# Design review: a minibinder against a Hahella CBS domain

A tyrosine on a target helix is the most distinctive residue of this site, offering a broad aromatic ring amid valines and acidic side chains. The target is a CBS domain protein from Hahella (annotated FOG: CBS domain), and the sequence here may be one domain of it.

Target sequence: MNADIKISDFMDTHPAFVAADASIIEAVDILLKKGISGAPVVNEHKHVIGFISEKDCIKKLLLSSYHCDAPATVGEVMHKATVTVDPEASIVDLANYMDDHRPKVYPVVDDGKLVGVISRTHVLMALKQKQLQCSQHS

Starting binder, 89 residues: GPLSSPEKAVAVYNDLQRLFRQNLQAFEPEAAEDEDYDPNDEEQRRRAAELLARFVKAAVARRLRRRGDAEGLAFLEENFDELMREIQQ

The tyrosine is target Y97. At the start, binder helix 1 touches it and lies along the target loop from A81 to T84. Helix 2 runs past it toward the acidic target residues D86, E88 and D110. All structures and shifts in binding described here are computed from modelled interfaces, and none is measured. Each mutant is built on the current lead, initially the starting design, and compared with it.

## 1. E30T and L52M

Binder E30, in helix 1, has no steady target contact, while L52, in helix 2, rests against target V83 and Y97. The pair of changes is predicted to impair binding and is dropped. The mutant has no reliable pose to inspect, but flexible methionine may fill the hydrophobic patch less well than branched leucine.

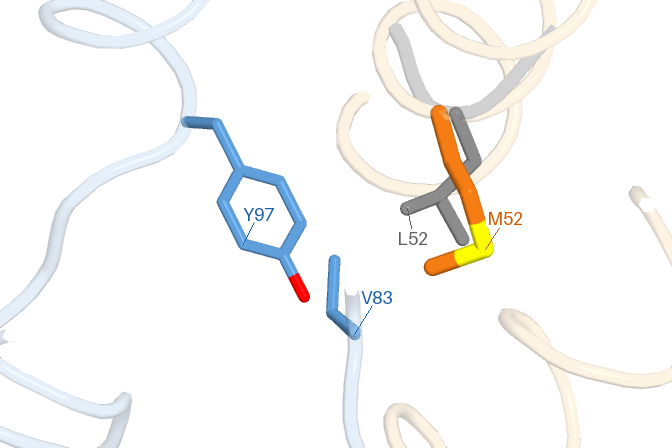
Binder L52M beside target V83 and Y97, with the old side chain gray, the new one orange and target residues blue. Only one of the repeated predictions is pictured each time, with dashes for its possible hydrogen bonds; the discussion ignores those that don't recur across predictions.

## 2. R62H and R66K

In helix 2, binder R62 lies against target D86, P87, E88 and D110, forming salt bridges with D86 and D110. Binder R66 also pairs with target D110. This mutant is predicted to improve binding and becomes the current lead.

H62 hydrogen-bonds to target D86 and E88 and still touches P87, while K66 keeps the bridge to D110. Histidine may suit this acidic loop because it can donate hydrogen bonds from a compact ring, though neither change is tested alone.

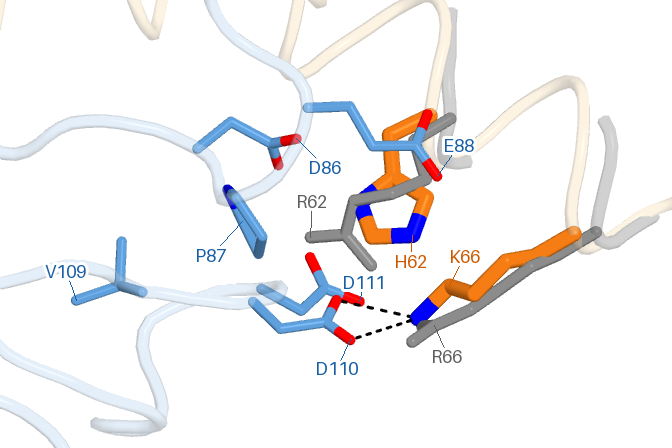
Binder R62H and R66K with target D86, P87, E88, V109, D110 and D111.

## 3. A48P

Binder A48, in helix 2, only grazes target Y97 and R102. Proline here is predicted to improve binding, and it is carried forward. P48 sits against target R102, so its ring probably supplies contact surface that alanine lacks, enough to offset proline's usual cost in a helix.

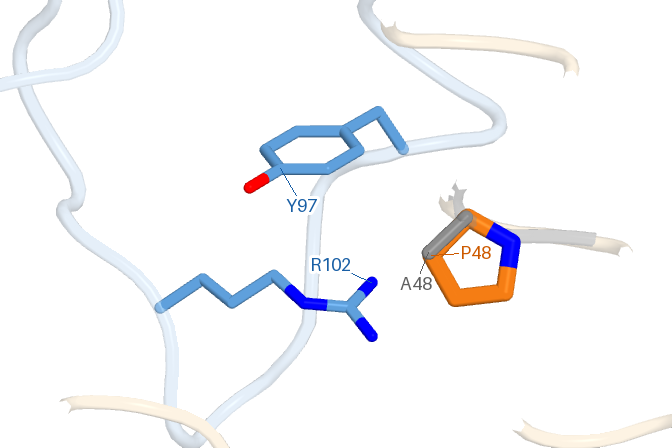
Binder A48P beside target Y97 and R102.

## 4. N23R, A26Q and R65E

In helix 1, binder N23 lightly touches target T82, V83 and T84, and A26 nestles against target A81, T82 and V83. In helix 2, R65 forms a salt bridge with target E88. Together the changes are predicted to impair binding severely, so the current lead stays.

No dependable pose emerges. The longer side chains may crowd the target loop, and E65 would bring a negative charge toward an acidic partner.

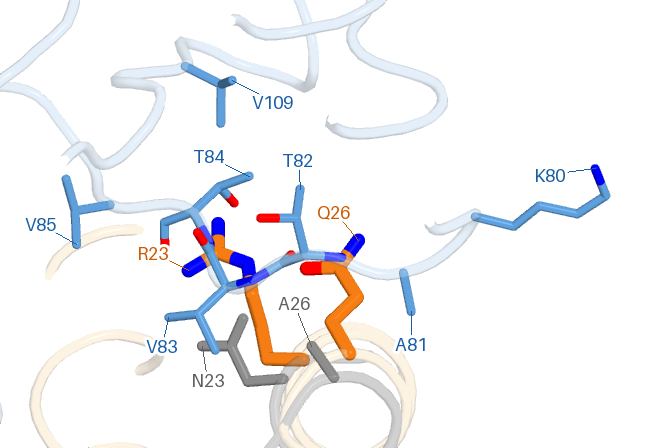
Binder A26Q and N23R, laid onto the earlier design's pose, near target residues K80 to V85 and V109.

## 5. L51A and F55L

Both positions are in helix 2. Binder L51 touches target D93, N96 and Y97, and F55 spans target V83, V85, D93, L94 and Y97. The smaller pair is predicted to impair binding and is not kept.

A51 loses target D93, and L55 reaches neither valine. Binder L52 also leaves target V83, and binder E33 loses its salt bridge to target K55. Thinner coverage of the hydrophobic patch is the likely cost.

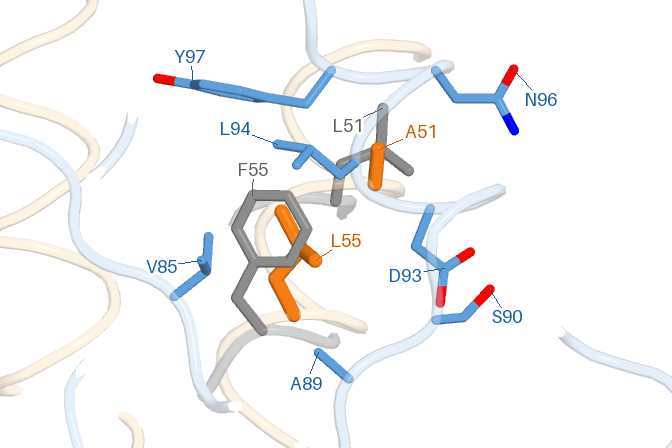
Binder F55L and L51A with target V85, A89, S90, D93, L94, N96 and Y97.

## 6. L51F, A58I and R65M

Along helix 2, binder L51 meets target D93, N96 and Y97, A58 meets target A89, and R65 pairs with target E88. The combination is predicted to impair binding greatly and is set aside. The mutant cannot be placed with confidence. Methionine cannot form the salt bridge and phenylalanine may be too bulky, but the effects cannot be separated.

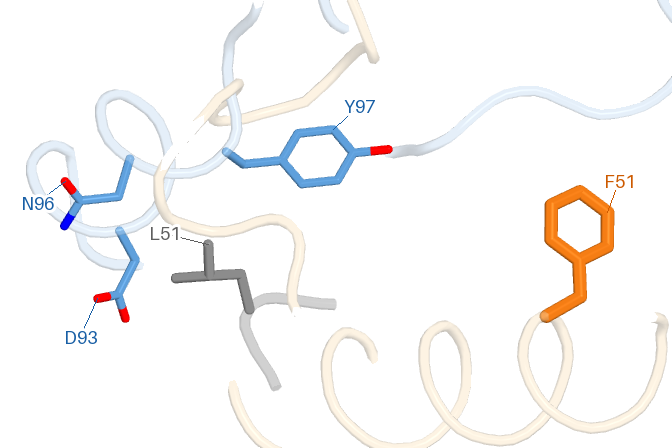
Binder L51F, laid onto the earlier design's pose, with target D93, N96 and Y97.

## 7. L24M, Q25R and L51I

In helix 1, binder L24 has no steady target contact and Q25 brushes target A81. Binder L51 lies on target D93, N96 and Y97. These changes are predicted to improve binding, and all three enter the current lead.

Their contacts stay much the same, though binder P48 now also rests on target Y97. Isoleucine might subtly reseat helix 2, but the contacts do not show which change matters.

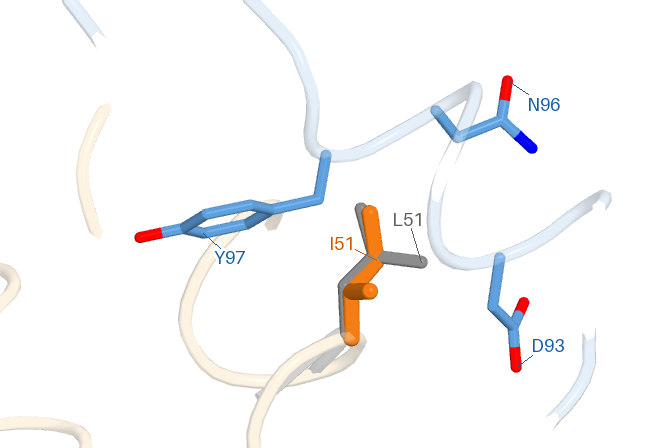
Binder L51I with target D93, N96 and Y97.

## 8. D15T and P29E

Neither D15 nor P29, both in binder helix 1, touches the target consistently. Replacing them is predicted to improve binding, and this mutant takes over as the current lead.

T15 makes no steady contact, E29 just reaches target A81, and binder R25 settles onto that alanine. Binder D34 loses a hydrogen bond to target H101 but also escapes the like charge of target D99. The benefit may be indirect, with proline's removal relaxing helix 1 and easing repulsion nearby.

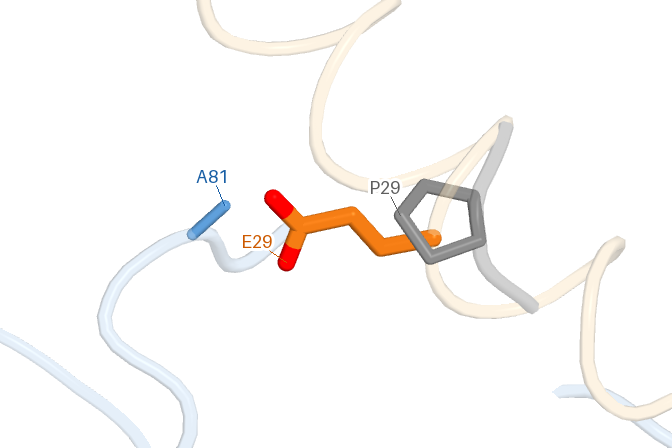
Binder P29E near target A81.

## 9. E33K

Binder E33, at the end of helix 1, forms a salt bridge with target K55. Reversing its charge is predicted to leave binding about the same, so glutamate stays. K33 hydrogen-bonds to target H79 instead, and one polar contact may simply compensate for the other.

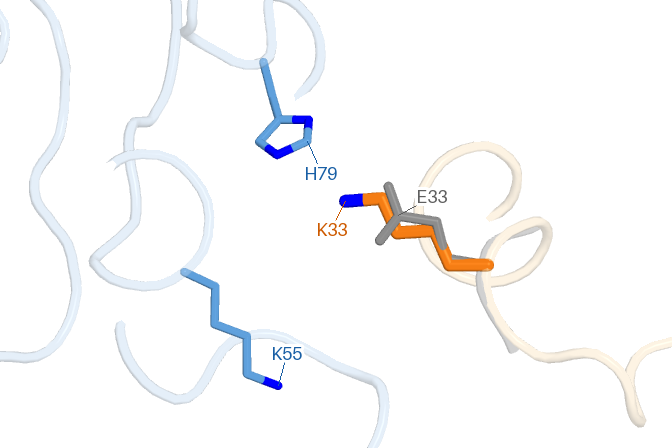
Binder E33K with target K55 and H79.

## 10. P6A, A9P and Q88M

Binder P6 and A9 in helix 1, and Q88 in helix 3, have no steady target contacts. Predicted binding is essentially unchanged, and the current lead stands. The new residues do not engage the target either, which probably explains the tolerance.

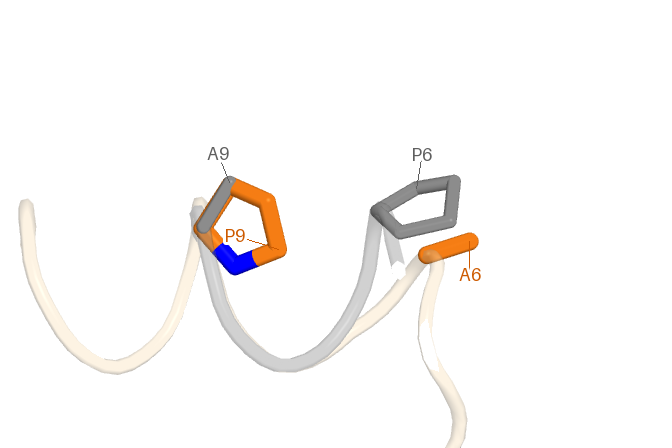
Binder P6A and A9P, with no target residue close enough to be drawn.

## 11. R25E, L52A and R65E

Binder R25 rests on target A81, L52 covers target V83 and Y97, and R65 pairs with target E88. This set is predicted to impair binding and is discarded.

E25 still touches target A81, but A52 and E65 have no steady partners. The loss plausibly comes from giving up hydrophobic packing and a salt bridge together.

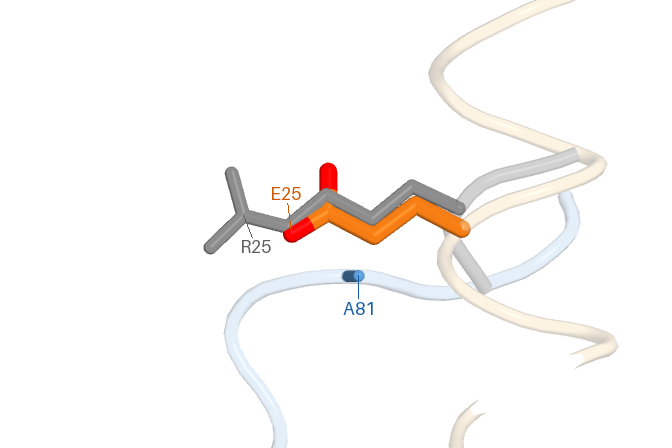
Binder R25E beside target A81.

## 12. E30H, E35P and E82R

In the current lead, binder E30 lies against target P103, while E35 in a loop and E82 in helix 3 make no steady target contact. The changes have little effect on predicted binding and are not adopted. H30 keeps target P103 and adds H79, and P35 skims target H101. These peripheral contacts apparently add little.

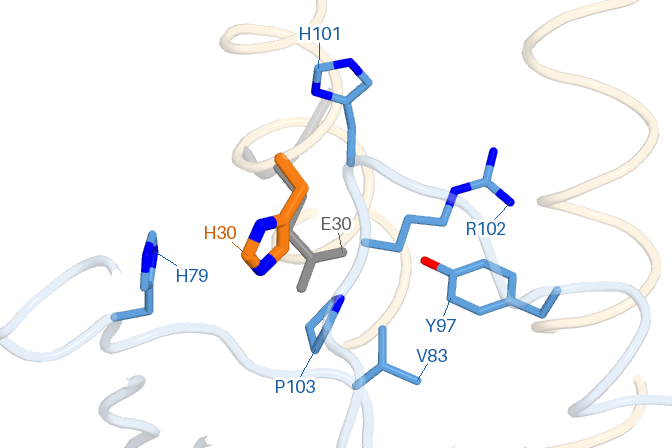
Binder E30H with target H79, V83, Y97, H101, R102 and P103.

## 13. A58L and K66L

In helix 2, binder A58 touches target A89, and K66 now bridges to both target D110 and D111. The two leucines are predicted to impair binding sharply, and neither is kept.

No trustworthy pose is found. Removing the positive charge beside two aspartates is a likely cause, although a poor fit of L58 could contribute.

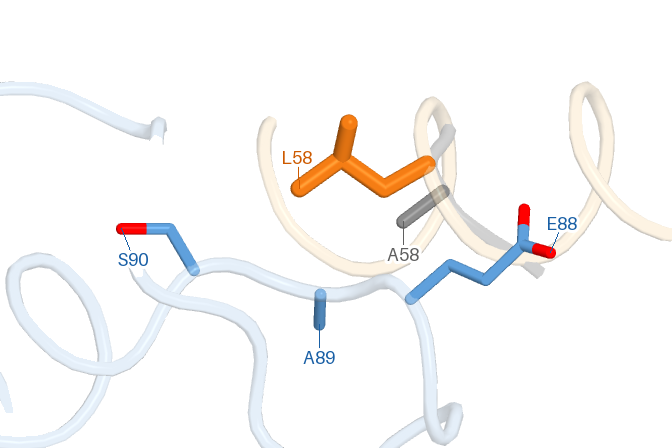
Binder A58L, laid onto the earlier design's pose, with target E88, A89 and S90.

## 14. P48D and R54V

Binder P48 lies against target Y97 and R102, and R54, also in helix 2, leans on target D93 and forms a salt bridge with it. This mutant is predicted to impair binding heavily and is rejected.

D48 gains a salt bridge to target R102 but leaves Y97, and V54 hardly reaches target D93. Binder E33 also loses target K55, and binder H62 loses target P87. The new charge pair seems unable to repay these losses.

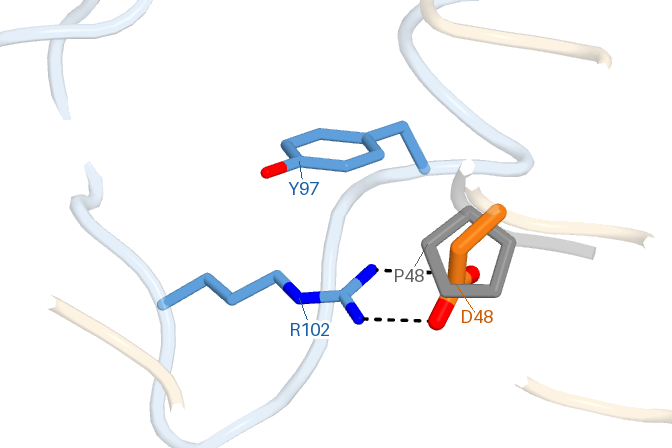
Binder P48D beside target Y97 and R102.

## 15. F27Y and A59H

Binder F27, in helix 1, contacts target Y97 and R102, and A59, in helix 2, sits against target D86. The changes are predicted to impair binding, leaving the current lead in place.

Y27 keeps the same partners. H59 touches target V85 and D86 and hydrogen-bonds to T84, including its backbone. Meanwhile binder N23 loses its own bond to that backbone, and binder A26 loses target V83. The histidine may gain its contacts by displacing helix 1, though the tyrosine could share the blame.

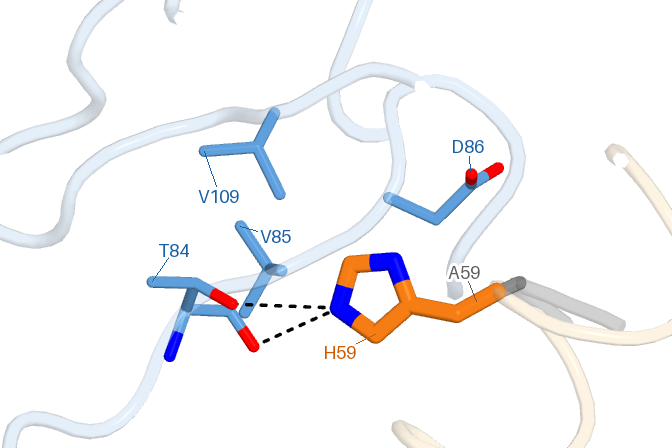
Binder A59H with target T84, V85, D86 and V109.

## 16. A58I

Binder A58, which touches target A89, is now changed alone. Predicted binding stays roughly level, so alanine is retained.

I58 reaches target D86 and E88 as well as A89, and binder D34 regains its hydrogen bond to target H101. However, binder F55 trades target Y97 for A89, binder N23 loses its bond to target T84, and binder R54 loses its packing against target D93. Gains and losses appear to cancel. This suggests that A58I alone does not account for mutant 6.

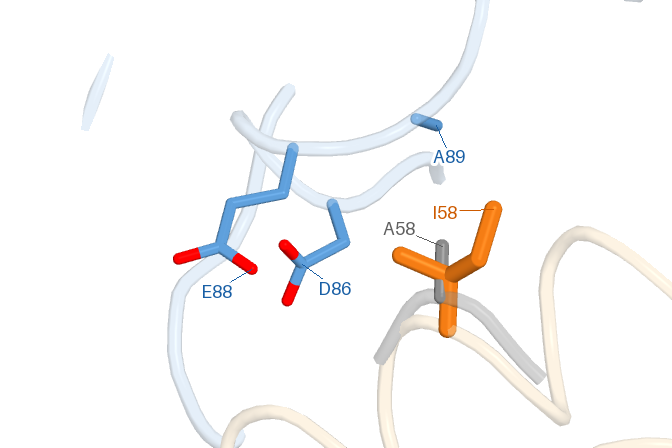
Binder A58I with target D86, E88 and A89.

## 17. A26M, E30K and R65H

Binder A26 fits against target A81, T82 and V83, E30 touches target P103, and R65 pairs with target E88. The mutant is predicted to impair binding by a wide margin and goes no further.

The pose shifts. M26 and H65 have no steady contacts, K30 grazes target L63, and binder N23 and R25 let go of the target loop. Methionine may be too large for the space alanine fills, with the lost salt bridge adding to the cost.

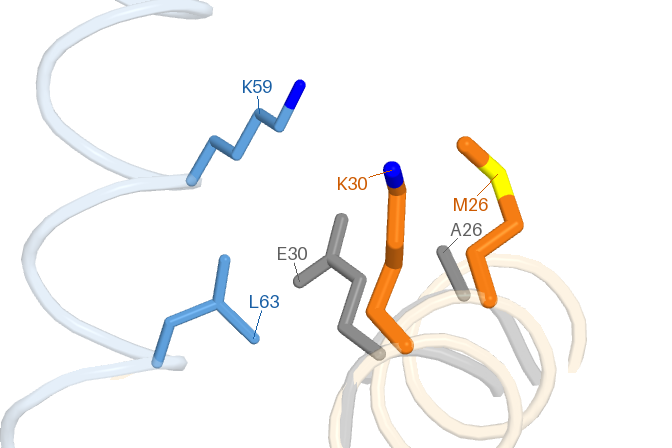
Binder A26M and E30K near target K59 and L63, with the old binder laid onto the new pose.

## 18. R25K, D34G and A59L

Binder R25 rests on target A81, loop residue D34 on target H101, and A59 on target D86. Changing all three is predicted to impair binding strongly, and the current lead holds.

The pose is too uncertain to read. Leucine may crowd the target near D86, and glycine may loosen the binder loop.

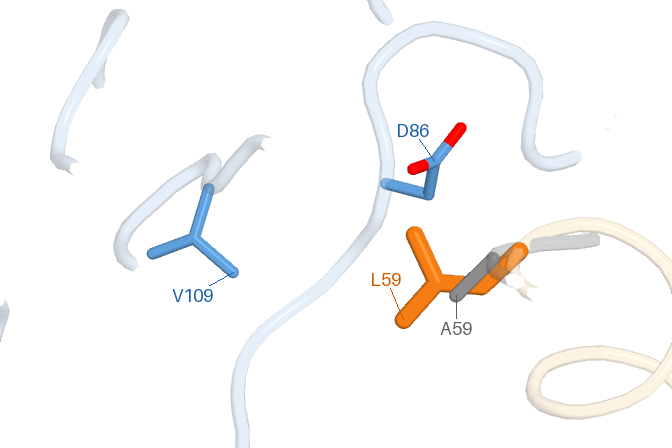
Binder A59L, laid onto the earlier design's pose, with target D86 and V109.

## The resulting design

The best design overall is mutant 8, which carries D15T, L24M, Q25R, P29E, A48P, L51I, R62H and R66K. Together these are predicted to improve binding greatly over the start, and the interface is modelled with confidence.

Final sequence: GPLSSPEKAVAVYNTLQRLFRQNMRAFEEEAAEDEDYDPNDEEQRRRPAEILARFVKAAVAHRLRKRGDAEGLAFLEENFDELMREIQQ

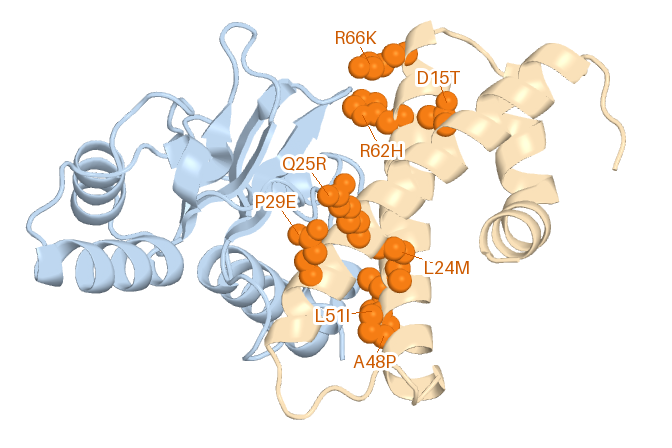
The whole final complex, with the target pale blue, the binder pale orange and side chains that differ from the start as orange spheres.

## What this target wants

The predictions favor a hydrophobic center over target V83, V85 and Y97, built from aromatic binder F27 and F55 and branched I51 and L52. Proline at binder position 48, against target Y97 and R102, is the only gain traced to a single change. Mutants that shrink binder L52 or F55 fare worse, though always alongside other changes.

Along the target's acidic surface, they favor positive charges and hydrogen-bond donors on helix 2: R54 for target D93, H62 for target D86 and E88, R63 for target D111, R65 for target E88, and K66 for target D110 and D111. Every mutant that removes the positive charge at binder position 54, 65 or 66 is predicted to impair binding, although none isolates that loss.

Against the target loop from A81 to D86, they favor alanine at binder positions 26 and 59, with N23 bonding to the backbone of target T84. Binder position 58 tolerates isoleucine, and position 33 accepts either charge. On these predictions, avoid bulk at binder positions 26 and 59, acids facing the acidic surface, and new contacts that cost the packing already in place.